The target is a phosphatase from *Streptomyces*, and the binder is a nanobody directed at a surface made of helix and adjoining loops. All structures and binding outcomes here are computed predictions, and none has been measured in an assay.

Target sequence: MEHRTGDLFTADDVDALAHGCNCAGAMGRGIAVEFRRRWPDMYREYRARCLDGRLTEGGLFPWRAPDGLMVYNLGTQAHWRTPATLAAVTSAVGTMLEHAHQHGVRRIALPKIAAGHGGLAWPDVESAIDGITRPDGVRLIVYTLGES

Starting nanobody: EVQLVESGGGLVQPGGSLRLSCAASGRTFSEYVLAWYRQAPGKGRELVAGILPNGRAFYADSVKGRFTISRDNAKNTLYLQMNSLRPEDTAVYYCVAELFRDDDDDDDDGGIISYWGQGTLVTVSS

Predicted starting complex, target first:
Amino acid sequence: MEHRTGDLFTADDVDALAHGCNCAGAMGRGIAVEFRRRWPDMYREYRARCLDGRLTEGGLFPWRAPDGLMVYNLGTQAHWRTPATLAAVTSAVGTMLEHAHQHGVRRIALPKIAAGHGGLAWPDVESAIDGITRPDGVRLIVYTLGES
Amino acid sequence: EVQLVESGGGLVQPGGSLRLSCAASGRTFSEYVLAWYRQAPGKGRELVAGILPNGRAFYADSVKGRFTISRDNAKNTLYLQMNSLRPEDTAVYYCVAELFRDDDDDDDDGGIISYWGQGTLVTVSS
């Protein structure tokens, strides 16, 4: 997995952004706030999918912005007050990797998913993601906000 | 606005069962995430179980397999079936209705609007 310091929203060499979300329909904390503010139509569809059961733990909601950028919403938590699980992370990321391969998405930027508000230790999450068989031509780039 | 009244609390021996009910008045439950929270003496409030409008339930690890949440939207009622009760389950149990509104820009809770009942006491003791 490639690592970068910086704001993933400024990445200009990626085909997609991904982030972890709960499956109860709120993007109210952490990086999810910026995803909702940037793409309100995505958020409305995400909420509908949570509430009608089309997005559940371990699931994936891919959404394509009008400019062609793919946004991957990874169902890592059942509710905003329950922790993420490694099983949900592994399932959601695996599904994302297959979707990306099938749709020509080559470079995906993501934060340290499931670690902050998700409650998991990032080394455990990184090890779980590194253990997934990755399709040829799909690359993950993890962004960490820098000092400054 | 939603008003919530819990019932069904009481004293029960370890290993016993209780069923909590929560009746809503005012608005209907149909768009809310419904939940039970509890607060034991000297501790903070914690999520016990929740249920989405479509009936999908989720549970704290400490109660999985012992507690079952359900909702009846036609009756505006939320239930918690509590089996195999332990002394550690002793707490005041709160019925909660939660709604996320994305038009609340200054809320540290990320736009979650919560309505809380007054609570019902469950005591598990010999």
């Amino acid at each position: 997995m490639e690592h970068r310091t910086g704001d993933l929203f400024t990445a200009d060499d990626v085909d997609a952004l991904a982030h972890g979300c709960n499956c109860a329909g709120a993007m109210g904390r952490g990086i999810a706030v910026e995803f909702r503010r940037r793409w309100p139509d995505m958020y409305r569809e995400y909420r509908a999918r949570c509430l009608d059961g089309r997005l559940t733990e371990g699931g994936l909601f891919p959404w394509r912005a009008p400019d062609g950028l793919m946004v991957y919403n990874l169902g890592t938590q059942a509710h905003w007050r329950t922790p993420a699980t490694l099983a949900a992370v592994t399932s959601a990321v695996g599904t994302m990797l297959e979707h990306a391969h099938q749709h020509g998405v080559r470079r995906i930027a993501l934060p340290k998913i499931a670690a902050g508000h998700g409650g998991l230790a990032w080394p455990d999450v990184e090890s779980a993601i590194d253990g997934i068989t990755r399709p040829d031509g799909v690359r993950l780039i993890v962004y960490t906000l820098g000092e400054s | 606005e939603v008003q919530l009244v819990e019932s069904g609390g009481g004293l029960v021996q370890p290993g016993g069962s209780l069923r909590l009910s929560c009746a809503a008045s005012g608005r209907t439950f149909s768009e809310y995430v419904l939940a039970w929270y509890r607060q034991a003496p000297g501790k903070g409030r914690e999520l016990v179980a929740g249920i989405l409008p479509n009936g999908r339930a989720f549970y704290a690890d400490s109660v999985k397999g012992r507690f079952t949440i359900s909702r009846d939207n036609a009756k505006n009622t939320l239930y918690l079936q509590m089996n195999s009760l332990r002394p550690e389950d002793t707490a005041v149990y709160y019925c909660v209705a939660e709604l996320f509104r994305d038009d609340d820009d200054d809320d540290d809770d990320g736009g979650i609007i919560s309505y809380w009942g007054q609570g019902t006491l469950v005591t598990v003791s010999s």

On the target, the helical part of the site carries R36, Y43, R44, R47 and L51. One loop offers the small residues A24, G25, A26 and G28, and another presents A78, H79, W80 and R81. Numbering is sequential along each chain and follows no antibody scheme. Every mutation is made in the nanobody, and each mutant is compared with the baseline, the best design so far.

## E98S and G110S

With E98S and G110S, both in CDR3, predicted affinity falls sharply. Binder E98 hydrogen-bonds to target H79 and rests against W80; the shorter serine keeps only the W80 contact. Binder Y37 also loses its hydrogen bond to target R81, while position 110 still only grazes the surface. The missing bonds are a plausible cause, though the two mutations cannot be separated here.

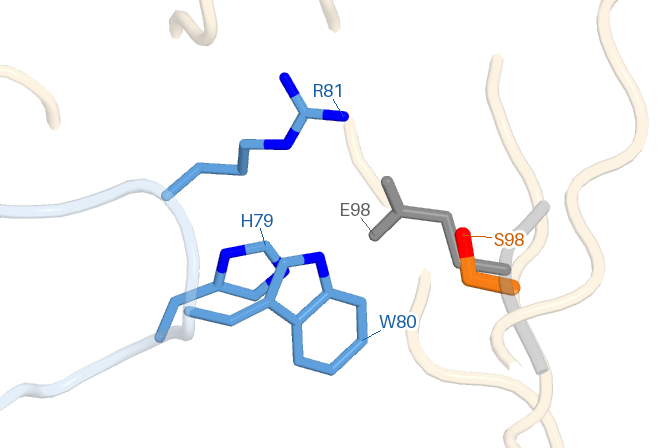
E98S beside target H79, W80 and R81, with the old side chain gray, the new one orange and target residues blue. Throughout, dashed lines are the polar contacts of just the one model drawn; the description keeps to bonds found in a majority of the models.

## R56D and E98K

Combining R56D in CDR2 with E98K gives a large predicted loss. Binder R56 normally donates hydrogen bonds to the target backbone at C23, C50 and L55, which aspartate cannot do. Both mutations reverse a charge, and the mutant has no reliable modelled placement, so either could be responsible.

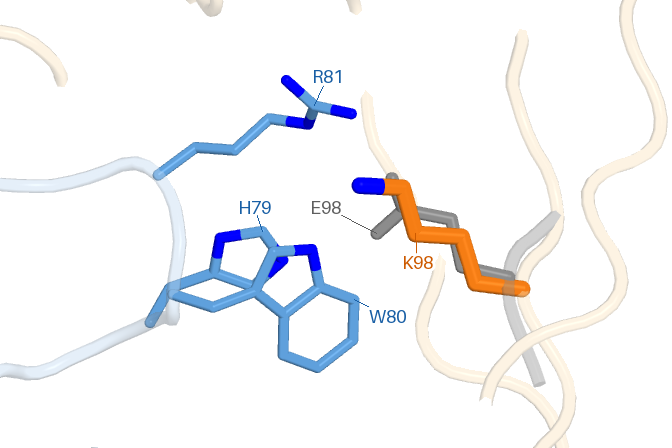
E98K laid onto the earlier design's pose, with target H79, W80 and R81.

## P53K and R56D

Computed binding drops steeply when P53K accompanies R56D. In the baseline, binder P53 lies against target L51. Lysine replaces that compact, rigid ring with a flexible charged chain, while position 56 again gives up its hydrogen-bond donors. The resulting complex is too uncertain to show which matters more.

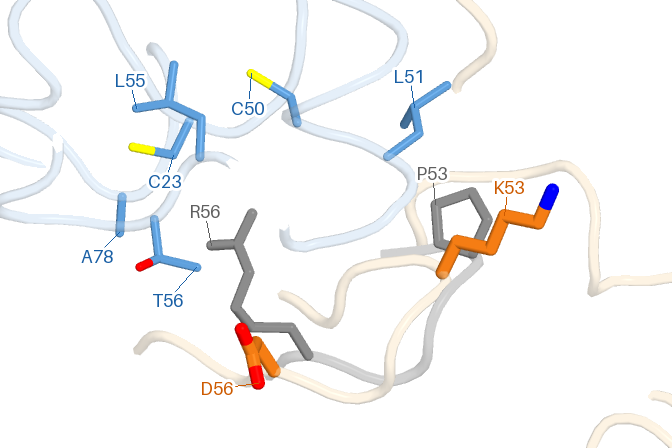
R56D and P53K with target C23, C50, L51, L55, T56 and A78.

## F58H and E98R

The pair F58H and E98R lowers predicted affinity greatly. Binder F58, in CDR2, covers target A78 and H79, so both mutations address the same loop. A smaller, more polar ring and a long cation may each suit it poorly, but no dependable pose emerges. The starting design remains the baseline.

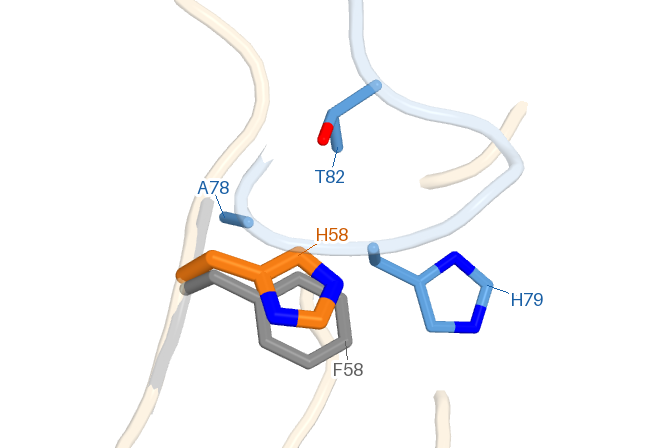
F58H laid onto the earlier design's pose, with target A78, H79 and T82.

## F100V and G110D

Together, the CDR3 mutations F100V and G110D bring a predicted gain, and both enter the baseline. Binder F100 spans target A26, M27, G28, R36 and Y43. The smaller valine sits instead against G25, A26 and W80, with a backbone hydrogen bond to R47. Binder D110 settles on target G28 and makes a backbone hydrogen bond to R36.

Nearby, binder R101 gains a backbone hydrogen bond to target Y43, and binder I112 reaches target A26. The loop appears to reseat itself, an effect that cannot be assigned to either mutation alone.

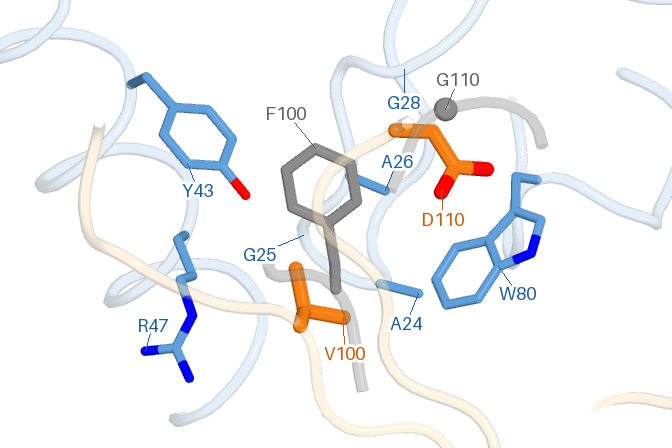
F100V and G110D with target A24, G25, A26, G28, Y43, R47 and W80.

## V100L and D110G

Predicted affinity falls with V100L and D110G. Leucine keeps the backbone bond to target R47 and reaches L51, but leaves A26. Glycine loses the bond to target R36 and only brushes the surface, and binder R101 no longer bonds to target Y43. A less firmly seated CDR3 may explain the loss, and the baseline keeps V100 and D110.

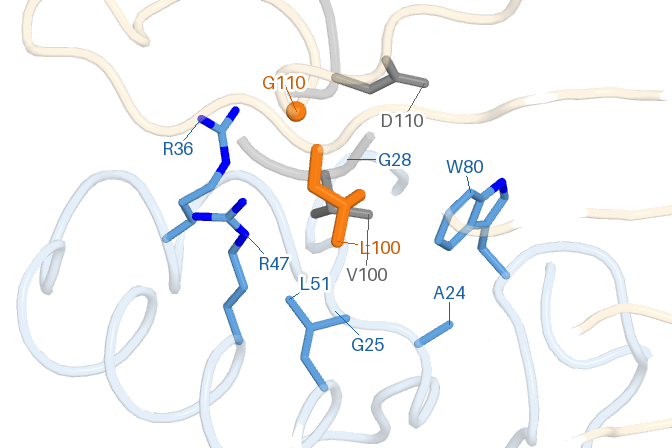
V100L and D110G with target A24, G25, G28, R36, R47, L51 and W80.

## E98W

E98W alone causes a large predicted loss. The carboxylate that bonds to target H79 gives way to a bulky indole, and the nanobody can no longer be placed with confidence. The lost polar partner, crowding beside target W80, or both could account for this.

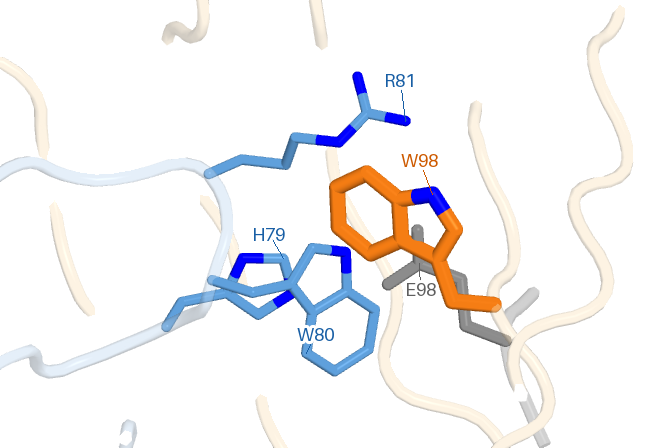
E98W with target H79, W80 and R81.

## L52D

After L52D in CDR2, computed binding goes far down. The leucine makes only glancing contact with target C23, A24 and C50, and the mutant has no trustworthy pose, so contacts explain little. One possibility is that aspartate must shed water in this rather nonpolar spot without finding a partner for its charge.

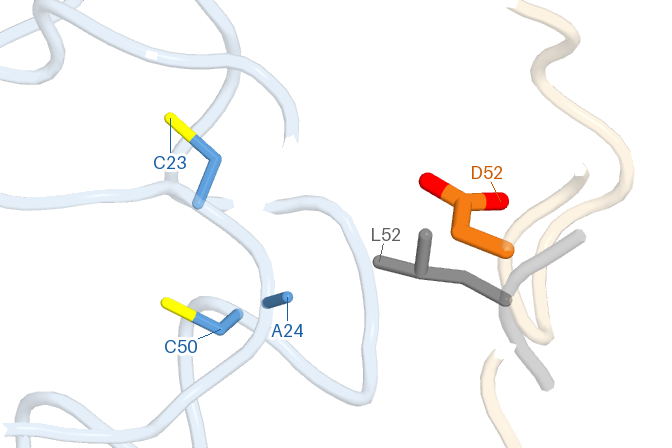
L52D with target C23, A24 and C50.

## F58V

F58V sends predicted affinity sharply down. Valine still touches target A78 and H79 but misses T82, which the phenylalanine reaches in this baseline. Binder E98 also loses its hydrogen bond to target H79, and a new contact between binder V33 and target W80 does not compensate. The aromatic ring may help hold the histidine in position for that bond.

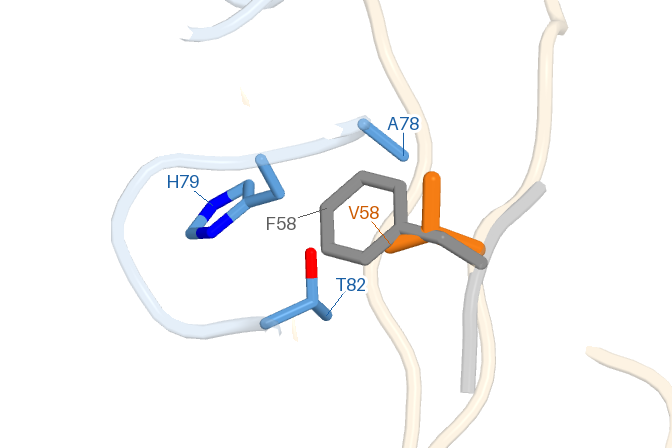
F58V with target A78, H79 and T82.

## D110T

D110T leaves computed binding about level and is not carried forward. Threonine gives up the packing against target G28 but retains the backbone hydrogen bond to R36. The negative charge therefore seems dispensable, as might be expected for a bond made through the main chain.

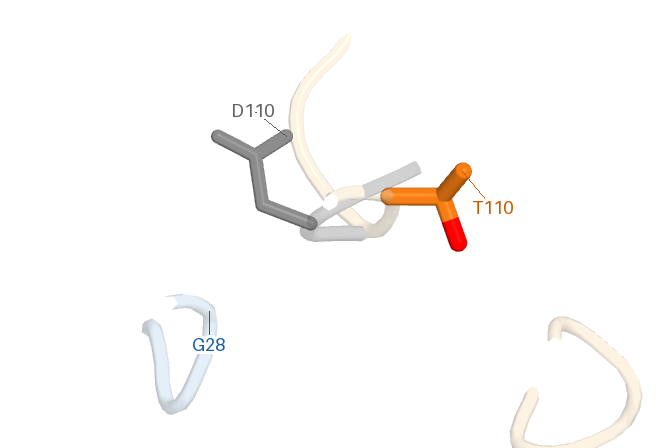
D110T with target G28.

## D102W

Predicted affinity scarcely moves with D102W in CDR3. The aspartate has a salt bridge to target R47 and a backbone hydrogen bond to R44; tryptophan lies instead across A26, G28, R36 and Y43. Binder R101 also loses its bond to target Y43. New packing apparently offsets the lost polar contacts, and the baseline retains D102.

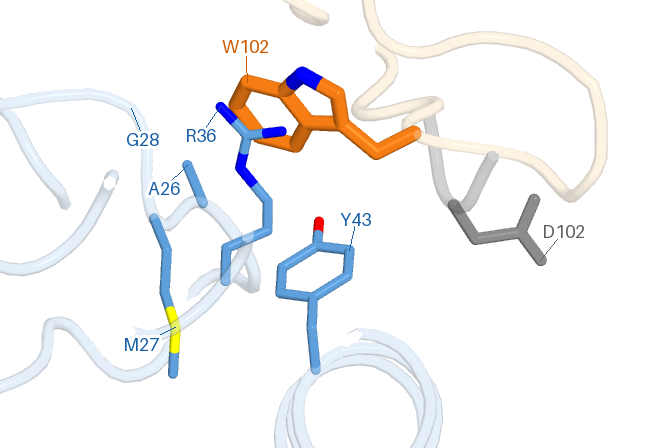
D102W, with the old binder laid onto the new pose, beside target A26, M27, G28, R36 and Y43.

## V33I

With V33I in CDR1, predicted affinity rises, and the mutant becomes the baseline. Valine only skims target A24, L51 and H79, whereas isoleucine fits against A24, L51 and W80. One extra carbon seems to close a hydrophobic gap between the helix and both loops, outweighing the lost contact of binder F58 with target T82.

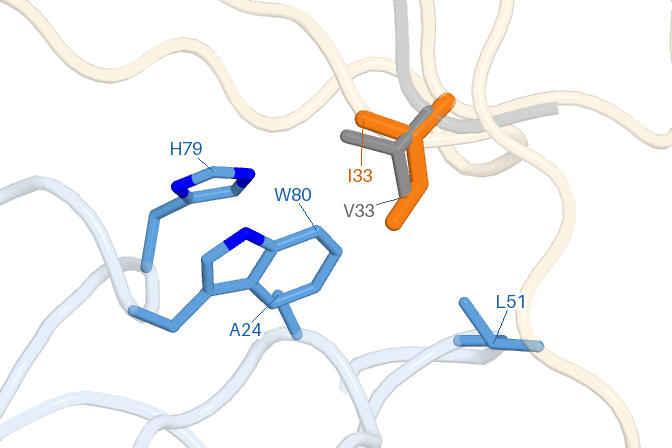
V33I with target A24, L51, H79 and W80.

## N54Y

Computed binding goes up with N54Y in CDR2, which joins the baseline. Tyrosine preserves the asparagine's contacts with target L51 and D52 and extends to G53, where the absence of a side chain can let a ring approach closely. Binder L52 now presses against target A24, although binder R56 loses its hydrogen bond to target C23. Broader packing is the likely benefit.

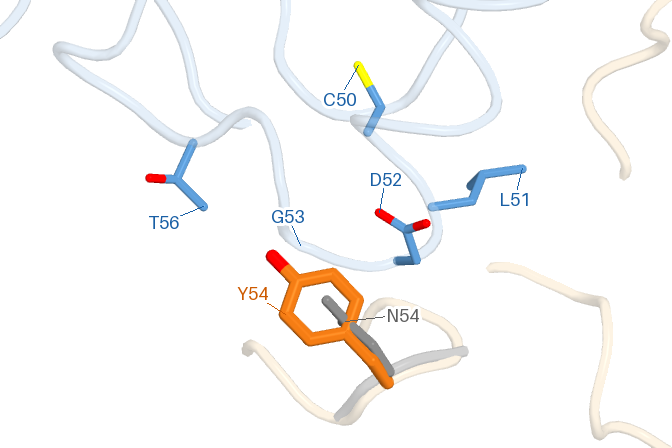
N54Y with target C50, L51, D52, G53 and T56.

## Y54W

Y54W yields no clear predicted gain or loss, so tyrosine stays. Tryptophan adds a hydrogen bond to the backbone of target C50 and a contact with T56, but binder R56 loses its own contact with that threonine. The larger ring may partly take over surface that its neighbour already covers.

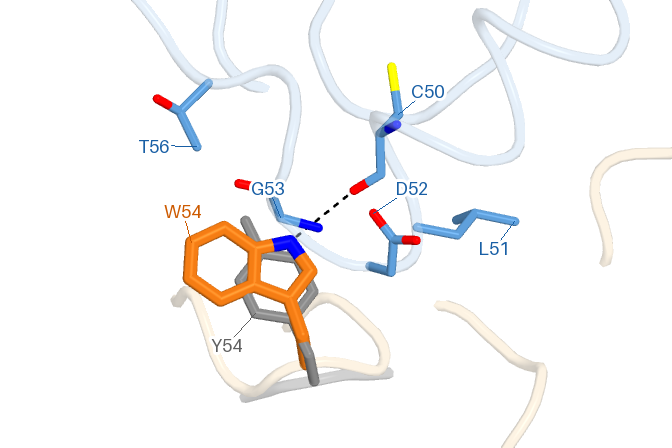
Y54W with target C50, L51, D52, G53 and T56.

## L52M

Under L52M, predicted affinity holds steady, and the baseline keeps leucine. Methionine maintains the contact with target A24 and adds L51. Set beside the aspartate mutant, this suggests that nonpolar character matters more here than exact shape.

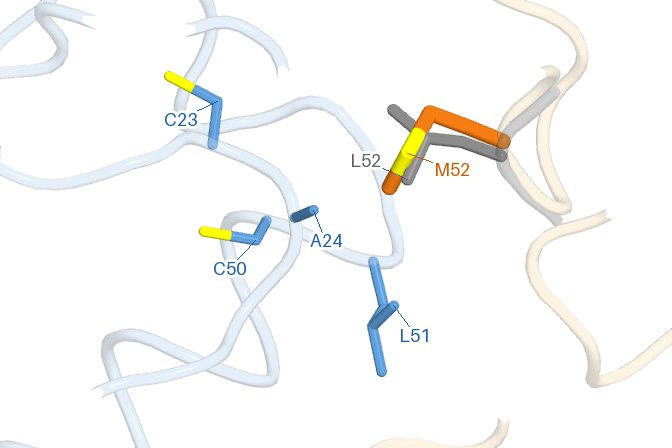
L52M with target C23, A24, C50 and L51.

## E98L

E98L produces a steep fall in predicted affinity. Leucine still lies against target W80 but cannot hydrogen-bond to H79, and binder F58 slips off target A78. Because leucine is close to glutamate in size, the result points to the polar bond as the feature that packing cannot replace.

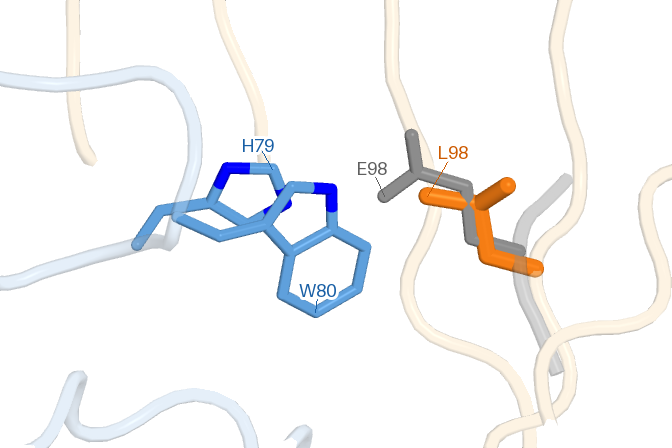
E98L with target H79 and W80.

## The resulting design

The best design carries V33I, N54Y, F100V and G110D. Its predicted binding is far better than that of the starting nanobody, and its interface is modelled with confidence.

Final sequence: EVQLVESGGGLVQPGGSLRLSCAASGRTFSEYILAWYRQAPGKGRELVAGILPYGRAFYADSVKGRFTISRDNAKNTLYLQMNSLRPEDTAVYYCVAELVRDDDDDDDDDGIISYWGQGTLVTVSS

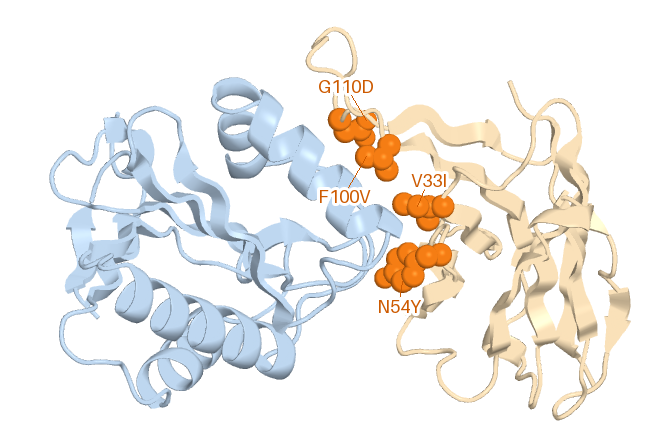
The whole final complex, with the target pale blue, the binder pale orange and side chains that differ from the start as orange spheres.

At the target's H79 loop, the predictions favor glutamate at binder position 98 and phenylalanine at 58, a hydrogen-bond acceptor working beside an aromatic ring. Around target A24 and L51, they favor nonpolar packing from the binder: isoleucine at 33, leucine or methionine at 52, and tyrosine or tryptophan at 54. Binder P53 and R56 are worth retaining, though the evidence comes only from double mutants.

In CDR3, the favored arrangement pairs valine at 100 with aspartate or threonine at 110, and ties the loop to the target helix through backbone hydrogen bonds. Position 102 accepts either aspartate or tryptophan. The changes to avoid, on these predictions, are a negative charge at 52, a small side chain at 58 and, most consistently, replacing the glutamate at 98.